User: The target is a pentatricopeptide repeat-containing protein from Mesangiospermae: MELQGFKPDRVAFIAVLTACRHGGLVREGMELFGQMKKSYGVDPEIDHYHCMVDLLARCGHHKEAEKMIAIMPFPPNALIWRSFLEGCRRHKTTEYQALGLTQLTNN

The starting antibody Fv, with each chain numbered sequentially, is: VH: QVQLVQSGGGVVQPGRSLKLSCLASGYIVEVYYMNWVKQRPGRGLEWIGRIDMDDGDTHYNQDFKDRFTISRDKSKNTLYLQMNSLRPEDTAVYYCARMKNAALKDWGQGTLVTVSS VL: DIQMTQSPSTLSASVGDRVTITCKASENIGYRLSWYQQKPGKAPKLLIYGISTLQTGVPSRFSGSGSGTDFTLTISSLQPDDFATYYCGQLSGNSGTFGQGTKVEVK

Co-folded model of the target and the binder:
């Protein structure tokens, strides 16, 4: 992304975050997501949040995935919740399974 | 089921210090930013700042940065507001609040602080 | 620093009236706009987040609209329970500002 002084746009960030998701690159994905606002002035959109939630949940980082859901400035959609809850089931995380139920009943 | 229970207020003299507490329960506290909000009698809401309950990182409204400190005890799920060099204009109700989706979704009951000569 | 300017400061209305409160941000705040209701002696209560999303349990007569810098809270048919003070706010991990409030009072 930082090659040659090129300024990445929203689509470029989707591509890079999708690659991080496929490769299980949690640290790299978190760093790139953090740079979107701070370094490049690109406001994350719901698809960027979904990529991050899916990456984090698939890799067992459920607290960080919930934090990603908490910090987005708009309501999470069904795809984001599905990714989060499927990650919780796959990793058998008891406290996050309870949270998933609470979210469904309170939403 | 989210509950924010506040304590630690009272009447104090100018120049003194006071530490307010906010006990959080009903959710995974370390996931969320927690906030302090000031409301002087008959006045609007002023955001003081927030803390990341996981790592303790803080951010403040510049008007409060020099005299007010936000801290937390992660093991007790408790948020604190340390107020130093108190002045009569610090007389207010102080709320703790949980941030979610760029909004203050859950609020404590408020703690009255009175700074009186 | 981001300023939030509410209008009007005070509004006299009758049960059944359509009430409109406006909030203007000094810069584009994206979706980070929320509305709060406060009654005397009580903590504020979240009504709307993400410009237009109703918080659970908020009656459907409340609605939010706007974008960028200009936002509106509307009460379609004022009820006795709606006499209160209303605040807009913009919040993130790096910023927080409230409007000065709008008191909605009888007559």
């Amino acid at each position: 992304m930082e090659l040659q002084g090129f300024k990445p746009d929203r689509v470029a960030f989707i591509a890079v975050l999708t690659a991080c998701r496929h490769g299980g690159l949690v640290r790299e994905g978190m760093e790139l997501f953090g740079q979107m606002k701070k370094s490049y002035g690109v406001d994350p959109e719901i698809d960027h949040y979904h990529c991050m939630v899916d990456l984090l949940a698939r890799c067992g980082h459920h607290k960080e995935a919930e934090k990603m859901i908490a910090i987005m400035p708009f309501p999470p959609n069904a795809l984001i919740w599905r990714s989060f809850l499927e990650g919780c089931r796959r990793h058998k995380t008891t406290e996050y399974q309870a949270l998933g139920l609470t979210q469904l009943t309170n939403n | 089921q989210v509950q924010l229970v506040q304590s630690g207020g009272g009447v104090v003299q100018p120049g003194r210090s006071l530490k307010l507490s906010c006990l959080a329960s009903g959710y995974i506290v370390e996931v969320y930013y927690m906030n302090w909000v000031k409301q002087r009698p008959g006045r609007g809401l002023e955001w003081i700042g927030r803390i990341d309950m996981d790592d303790g990182d803080t951010h403040y409204n510049q008007d409060f940065k020099d005299r007010f400190t936000i801290s937390r005890d992660k093991s007790k799920n408790t948020l604190y507001l340390q107020m130093n060099s108190l002045r009569p204009e610090d007389t207010a109700v102080y709320y703790c609040a949980r941030m979610k989706n760029a909004a203050l979704k859950d609020w404590g009951q408020g703690t009255l602080v009175t700074v009186s000569s | 620093d981001i300023q939030m300017t509410q209008s009007p400061s005070t509004l006299s209305a009758s049960v059944g009236d359509r009430v409109t409160i406006t909030c203007k941000a000094s810069e584009n705040i994206g979706y980070r706009l929320s509305w709060y209701q406060q009654k005397p002696g009580k903590a504020p209560k979240l009504l709307i987040y993400g410009i237009s999303t109703l918080q659970t349990g908020v009656p459907s007569r409340f609605s939010g609209s706007g974008s960028g810098t200009d936002f509106t809270l509307t009460i379609s048919s004022l009820q006795p329970d709606d006499f209160a003070t209303y605040y807009c706010g913009q919040l993130s991990g790096n910023s927080g500002t409230f409007g000065q409030g709008t008191k909605v009072e009888v007559k």

Expert: The structures and binding effects described here may be plausible, but all are predicted rather than measured.

User: What does heavy I28T do?

Expert: Predicted binding is essentially unchanged, so the starting design remains the template. In CDR-H1, heavy I28 rests against target E95 and Y96, whereas the smaller threonine only grazes target K63, E66 and Y96. The isoleucine's packing appears to contribute little.

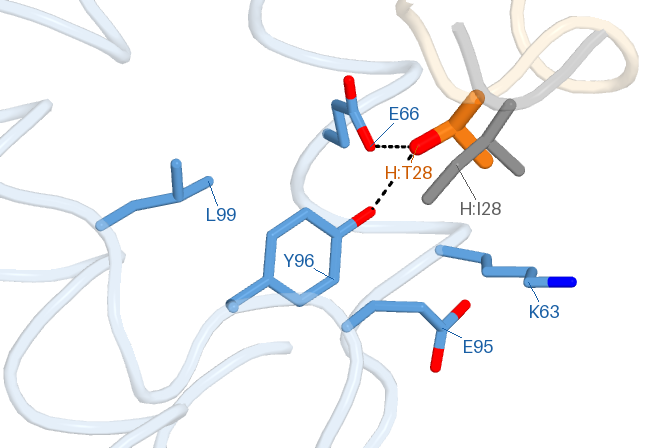
Heavy I28T is shown with the old side chain in gray, the new one in orange, and target K63, E66, E95, Y96 and L99 in blue. Dashes in these pictures mark polar contacts in a single prediction; some don't hold up in repeat predictions, and the text doesn't count them.

User: What about heavy I28F?

Expert: It scores about level with the template and is not kept. The ring gives up target E95 and Y96 and merely brushes E66, while heavy D54 gains a salt bridge to target K63. Extra bulk seems to find no useful surface here.

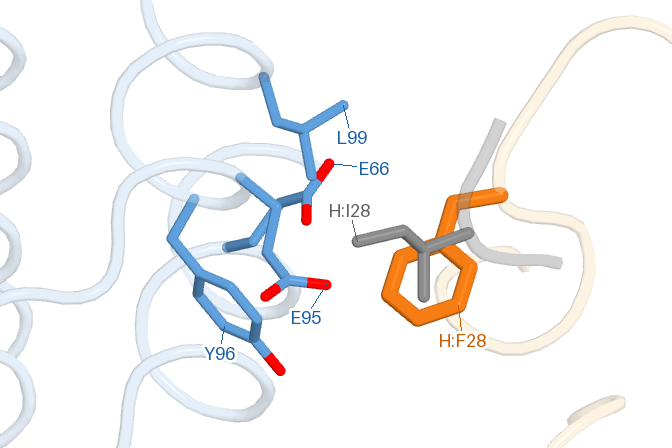
Heavy I28F is shown near target E66, E95, Y96 and L99.

User: How does heavy V31A/Y32W/K100R with light R32Y fare?

Expert: This candidate is computed to be strongly unfavorable. Heavy A31 loses most of valine's packing against target E66 and K67. Heavy W32 touches target A70 and Q103 but lacks tyrosine's hydrogen bond to E66. Heavy R100 leaves target A70 for N107 and bonds to the Q103 backbone, and heavy N101 loses its bond to the target I69 backbone. Light Y32 gains a hydrogen bond to target Y49 and closer contact with P73. The losses may outweigh such gains, but no single mutation can be blamed.

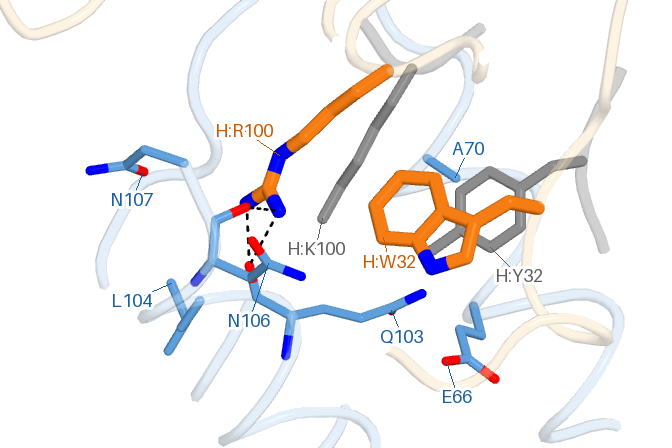
Heavy Y32W/K100R is shown with target E66, A70, Q103 and N107.

User: And heavy D52L/N101D with light Y49F/G50N?

Expert: Predicted binding is greatly reduced. In the template, heavy D52 forms a salt bridge with target K67, heavy N101 bonds to the target backbone, and light Y49 and G50 lie by target P75 and P73. The candidate has no reliable placement, so its contacts are unknown. Removing the salt bridge and putting a carboxylate near backbone carbonyls are both plausible costs.

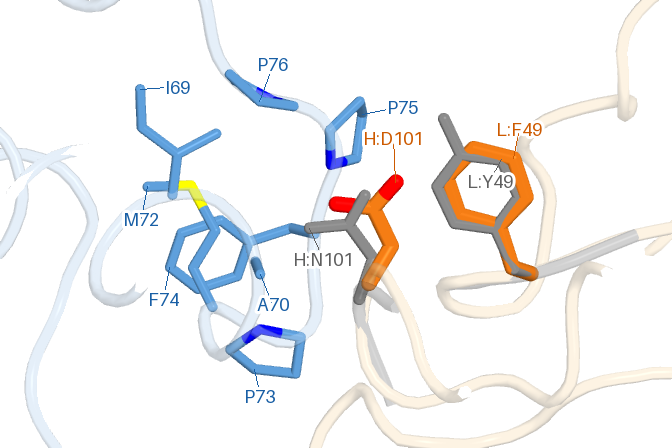
Heavy N101D and light Y49F are laid onto the template's pose beside target I69, A70, M72 and P75.

User: What happens with heavy N101L alone?

Expert: It is expected to hurt severely. This CDR-H3 asparagine hydrogen-bonds through its side chain to the backbone of target I69 and M72, where a helix gives way to a loop, and through its own backbone to target A70. Leucine is similar in size but cannot make the side-chain bonds, and no dependable pose emerges. The amide probably anchors the interface.

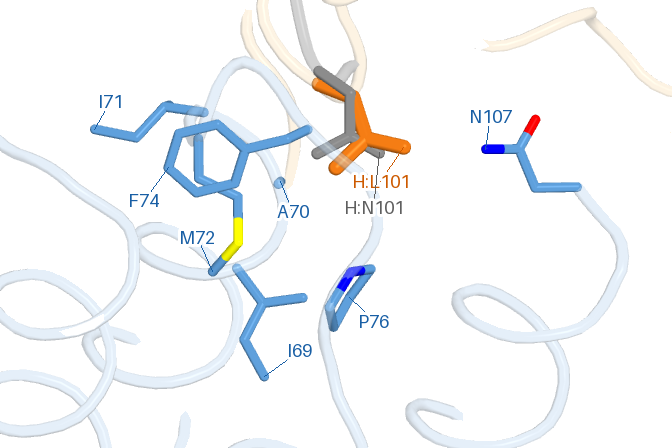
Heavy N101L is shown with target I69, A70, I71 and M72.

User: What about light Y31H?

Expert: Predicted binding is about the same, and the template stays. In CDR-L1, histidine lies against target P73 and F74 as tyrosine does, so one ring apparently substitutes for the other. Heavy D54 gains salt bridges to target K63 and K67 without evident benefit.

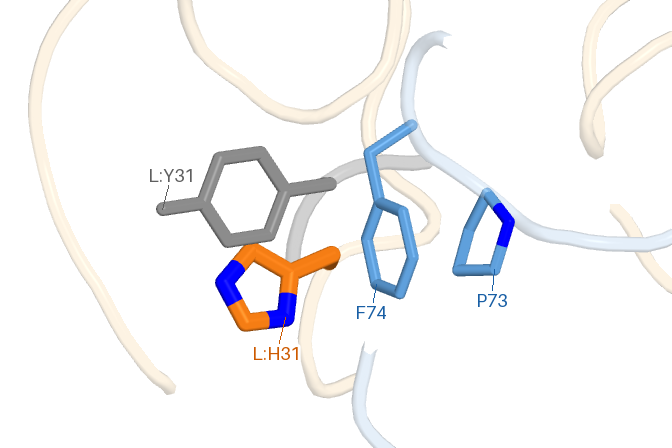
Light Y31H is shown beside target P73 and F74.

User: How about heavy Y32Q with light R32Y/Y49F/G50L?

Expert: It scores far below the template. The mutations replace heavy Y32, which bonds to target E66 and covers A70, and three light residues near target P73 and P75. Losing the heavy-chain ring or crowding that target loop could be responsible, but the pose is too uncertain to tell.

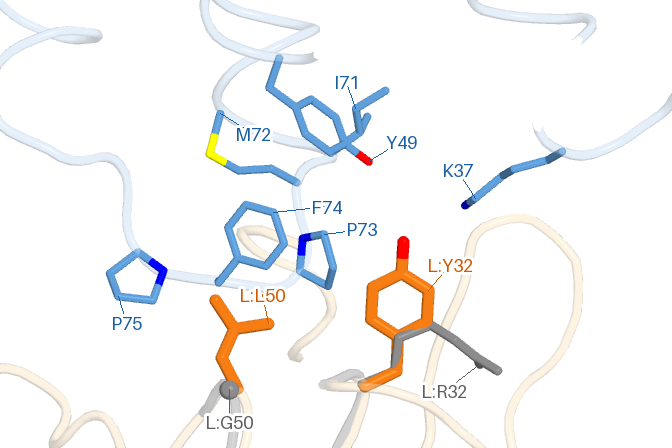
Light R32Y/G50L is overlaid on the template's pose near target Y49, P73, F74 and P75.

User: What does light Y31M do?

Expert: Predicted binding is improved, and this candidate becomes the template. Methionine keeps tyrosine's contact with target F74 but releases P73, which light R32 now presses against. Heavy N101 also gains contact with target P76. A flexible side chain may let its neighbors settle around this proline-rich loop.

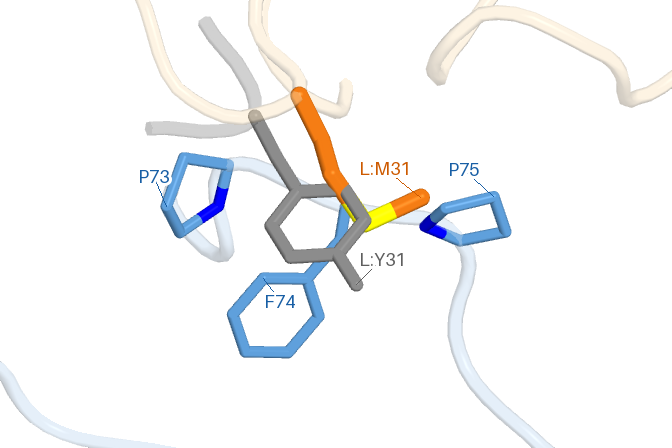
Light Y31M is shown with target P73, F74 and P75.

User: And heavy Y27S/Y32W/K105R with light T53S?

Expert: The combination is expected to hurt greatly. The pose shifts, and heavy W32 keeps a bond to target E66 but leaves A70 for K63 and K67. Heavy R105 loses lysine's bonds to the backbone of target N106 and N107, and heavy I28 and E30 lose packing too. Heavy 27 and light 53 have little or no target contact before or after. Tryptophan at heavy 32 is again a suspect, though it is not isolated.

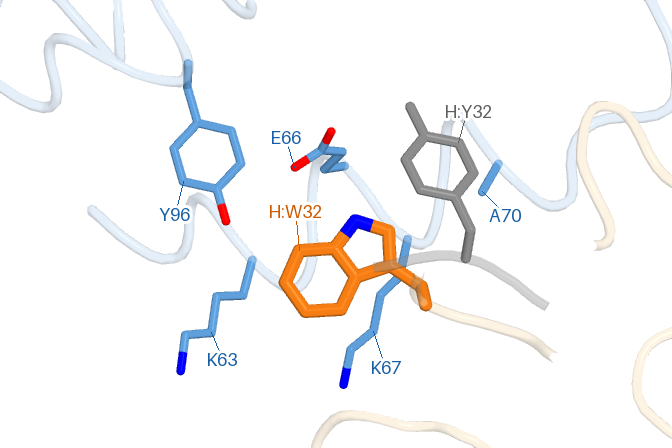
Heavy Y32W is shown among target K63, E66, K67 and A70.

User: What about heavy K100I?

Expert: It is computed to be roughly neutral, so the template stands. The CDR-H3 lysine contacts target A70 and N107 and bonds to the N107 backbone, while isoleucine only skims A70. Heavy R98 also loses its bond to target N107, but heavy N101 gains one to the target F74 backbone. Either these changes offset each other or the lost contacts matter little.

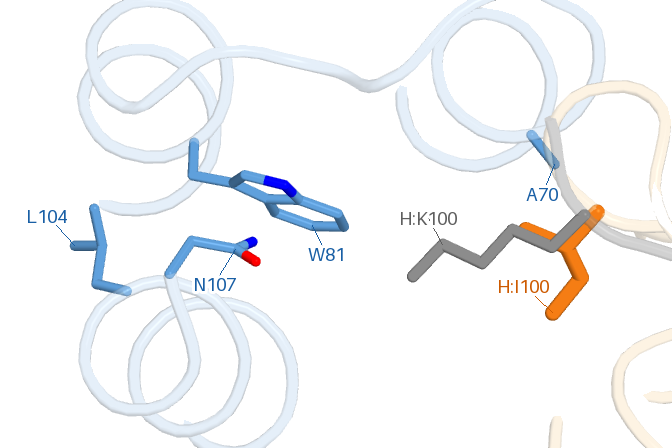
Heavy K100I is shown near target A70, W81, L104 and N107.

User: How does heavy I28F/V31T/N101T/A102Y fare?

Expert: Predicted binding is reduced. Heavy T101 retains the backbone bond to target A70 but loses asparagine's bonds to I69 and M72. Heavy Y102 extends alanine's contact with target P73 to I71 and M72. In a shifted pose, heavy F28, T31 and Y32 engage target Q103, and heavy Y32 lets go of target E66. The new contacts seem not to repay the lost ones, though the mutations' effects cannot be separated.

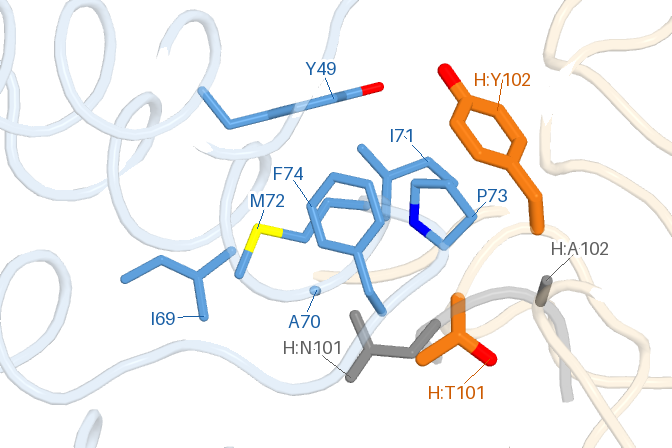
Heavy N101T/A102Y is shown with target I69, A70, I71, M72 and P73.

User: What about heavy I28T/Y33K/K100I with light M31E?

Expert: This candidate is computed to be favorable, and all four mutations enter the template. Heavy T28 keeps target K63 but drops E95 and Y96, and heavy I100 gives up target N107 and most contact with A70. Heavy 33 has no stable target contact either way, and light E31 meets target F74 as methionine does. These contacts do not explain the gain. Heavy I28T and K100I are each neutral alone, which hints at the other two mutations or a combined effect.

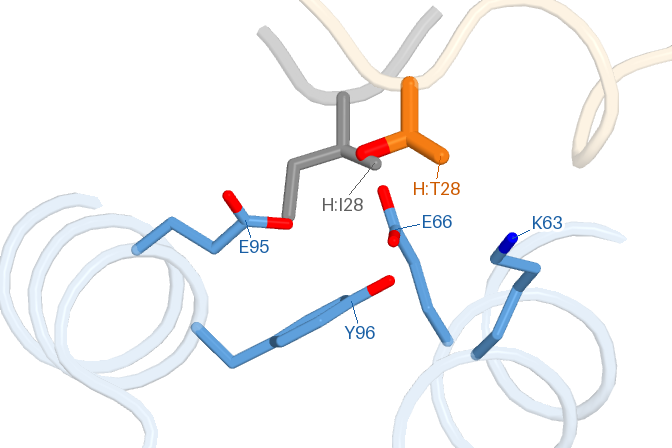
Heavy I28T is shown with target K63, E66, E95 and Y96.

User: What does heavy V31R do?

Expert: It scores far below the template. Both side chains lie against target K63, E66 and K67, so the contacts alone give no reason. A long, positive residue in CDR-H1 may fit poorly beside two target lysines.

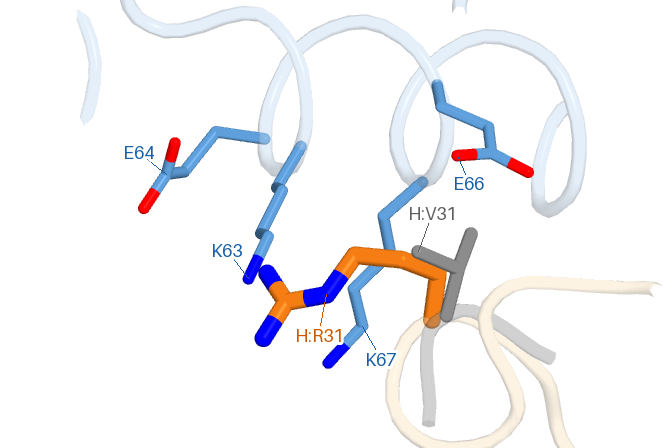
Heavy V31R is shown beside target K63, E64, E66 and K67.

User: And heavy T28S?

Expert: Predicted binding is practically unchanged, and threonine stays. Serine trades packing against target K63 for glancing contact with E66, E95 and Y96, again suggesting a tolerant position.

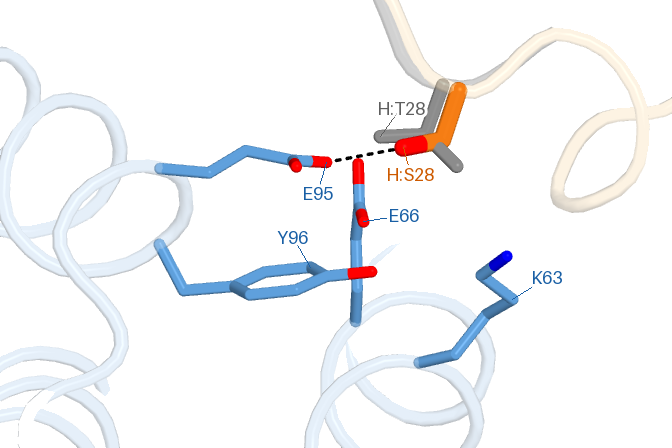
Heavy T28S is shown near target K63, E66, E95 and Y96.

User: How about light G50S?

Expert: It is expected to make little difference and is not adopted. In CDR-L2, glycine scarcely reaches target P75, while serine meets F74. Light E31 loses its own contact with target F74, so one contact may simply replace another.

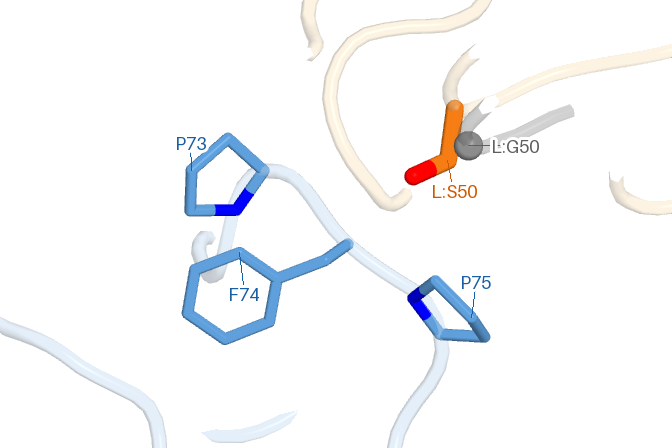
Light G50S is shown with target P73, F74 and P75.

User: Which design is best overall, and what does this target want?

Expert: The best carries heavy I28T/Y33K/K100I and light Y31E, and its predicted binding is greatly improved over the start: VH: QVQLVQSGGGVVQPGRSLKLSCLASGYTVEVYKMNWVKQRPGRGLEWIGRIDMDDGDTHYNQDFKDRFTISRDKSKNTLYLQMNSLRPEDTAVYYCARMINAALKDWGQGTLVTVSS VL: DIQMTQSPSTLSASVGDRVTITCKASENIGERLSWYQQKPGKAPKLLIYGISTLQTGVPSRFSGSGSGTDFTLTISSLQPDDFATYYCGQLSGNSGTFGQGTKVEVK

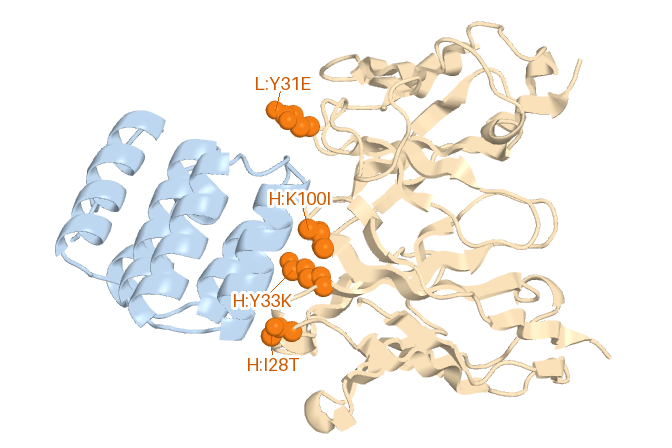
The final complex is shown with the target in pale blue, the binder in pale orange, and side chains that differ from the start as orange spheres.

The predictions favor a binder that spans the target's K63 to A70 helix and the following M72 to P76 loop. The clearest preferences are asparagine at heavy 101, whose amide bonds to the target backbone, and compact valine rather than arginine at heavy 31. The confidently modelled final interface also keeps heavy Y32 against target E66 and A70, and acidic heavy E30 and D52 paired with target K63 and K67, although none of these is tested alone.

Along the loop, heavy A102 and light R32 cover target P73, and light Y49 and T53 cover target P75. Beside target F74, light 31 appears to suit a flexible side chain better than a ring: methionine, or glutamate with its accompanying mutations. Heavy 28 tolerates varied sizes, and heavy 100 does not need its charge.

The predictions argue against removing the amide at heavy 101, placing a long cation at heavy 31 and, less certainly, replacing heavy Y32. Added contacts elsewhere do not reliably improve predicted binding.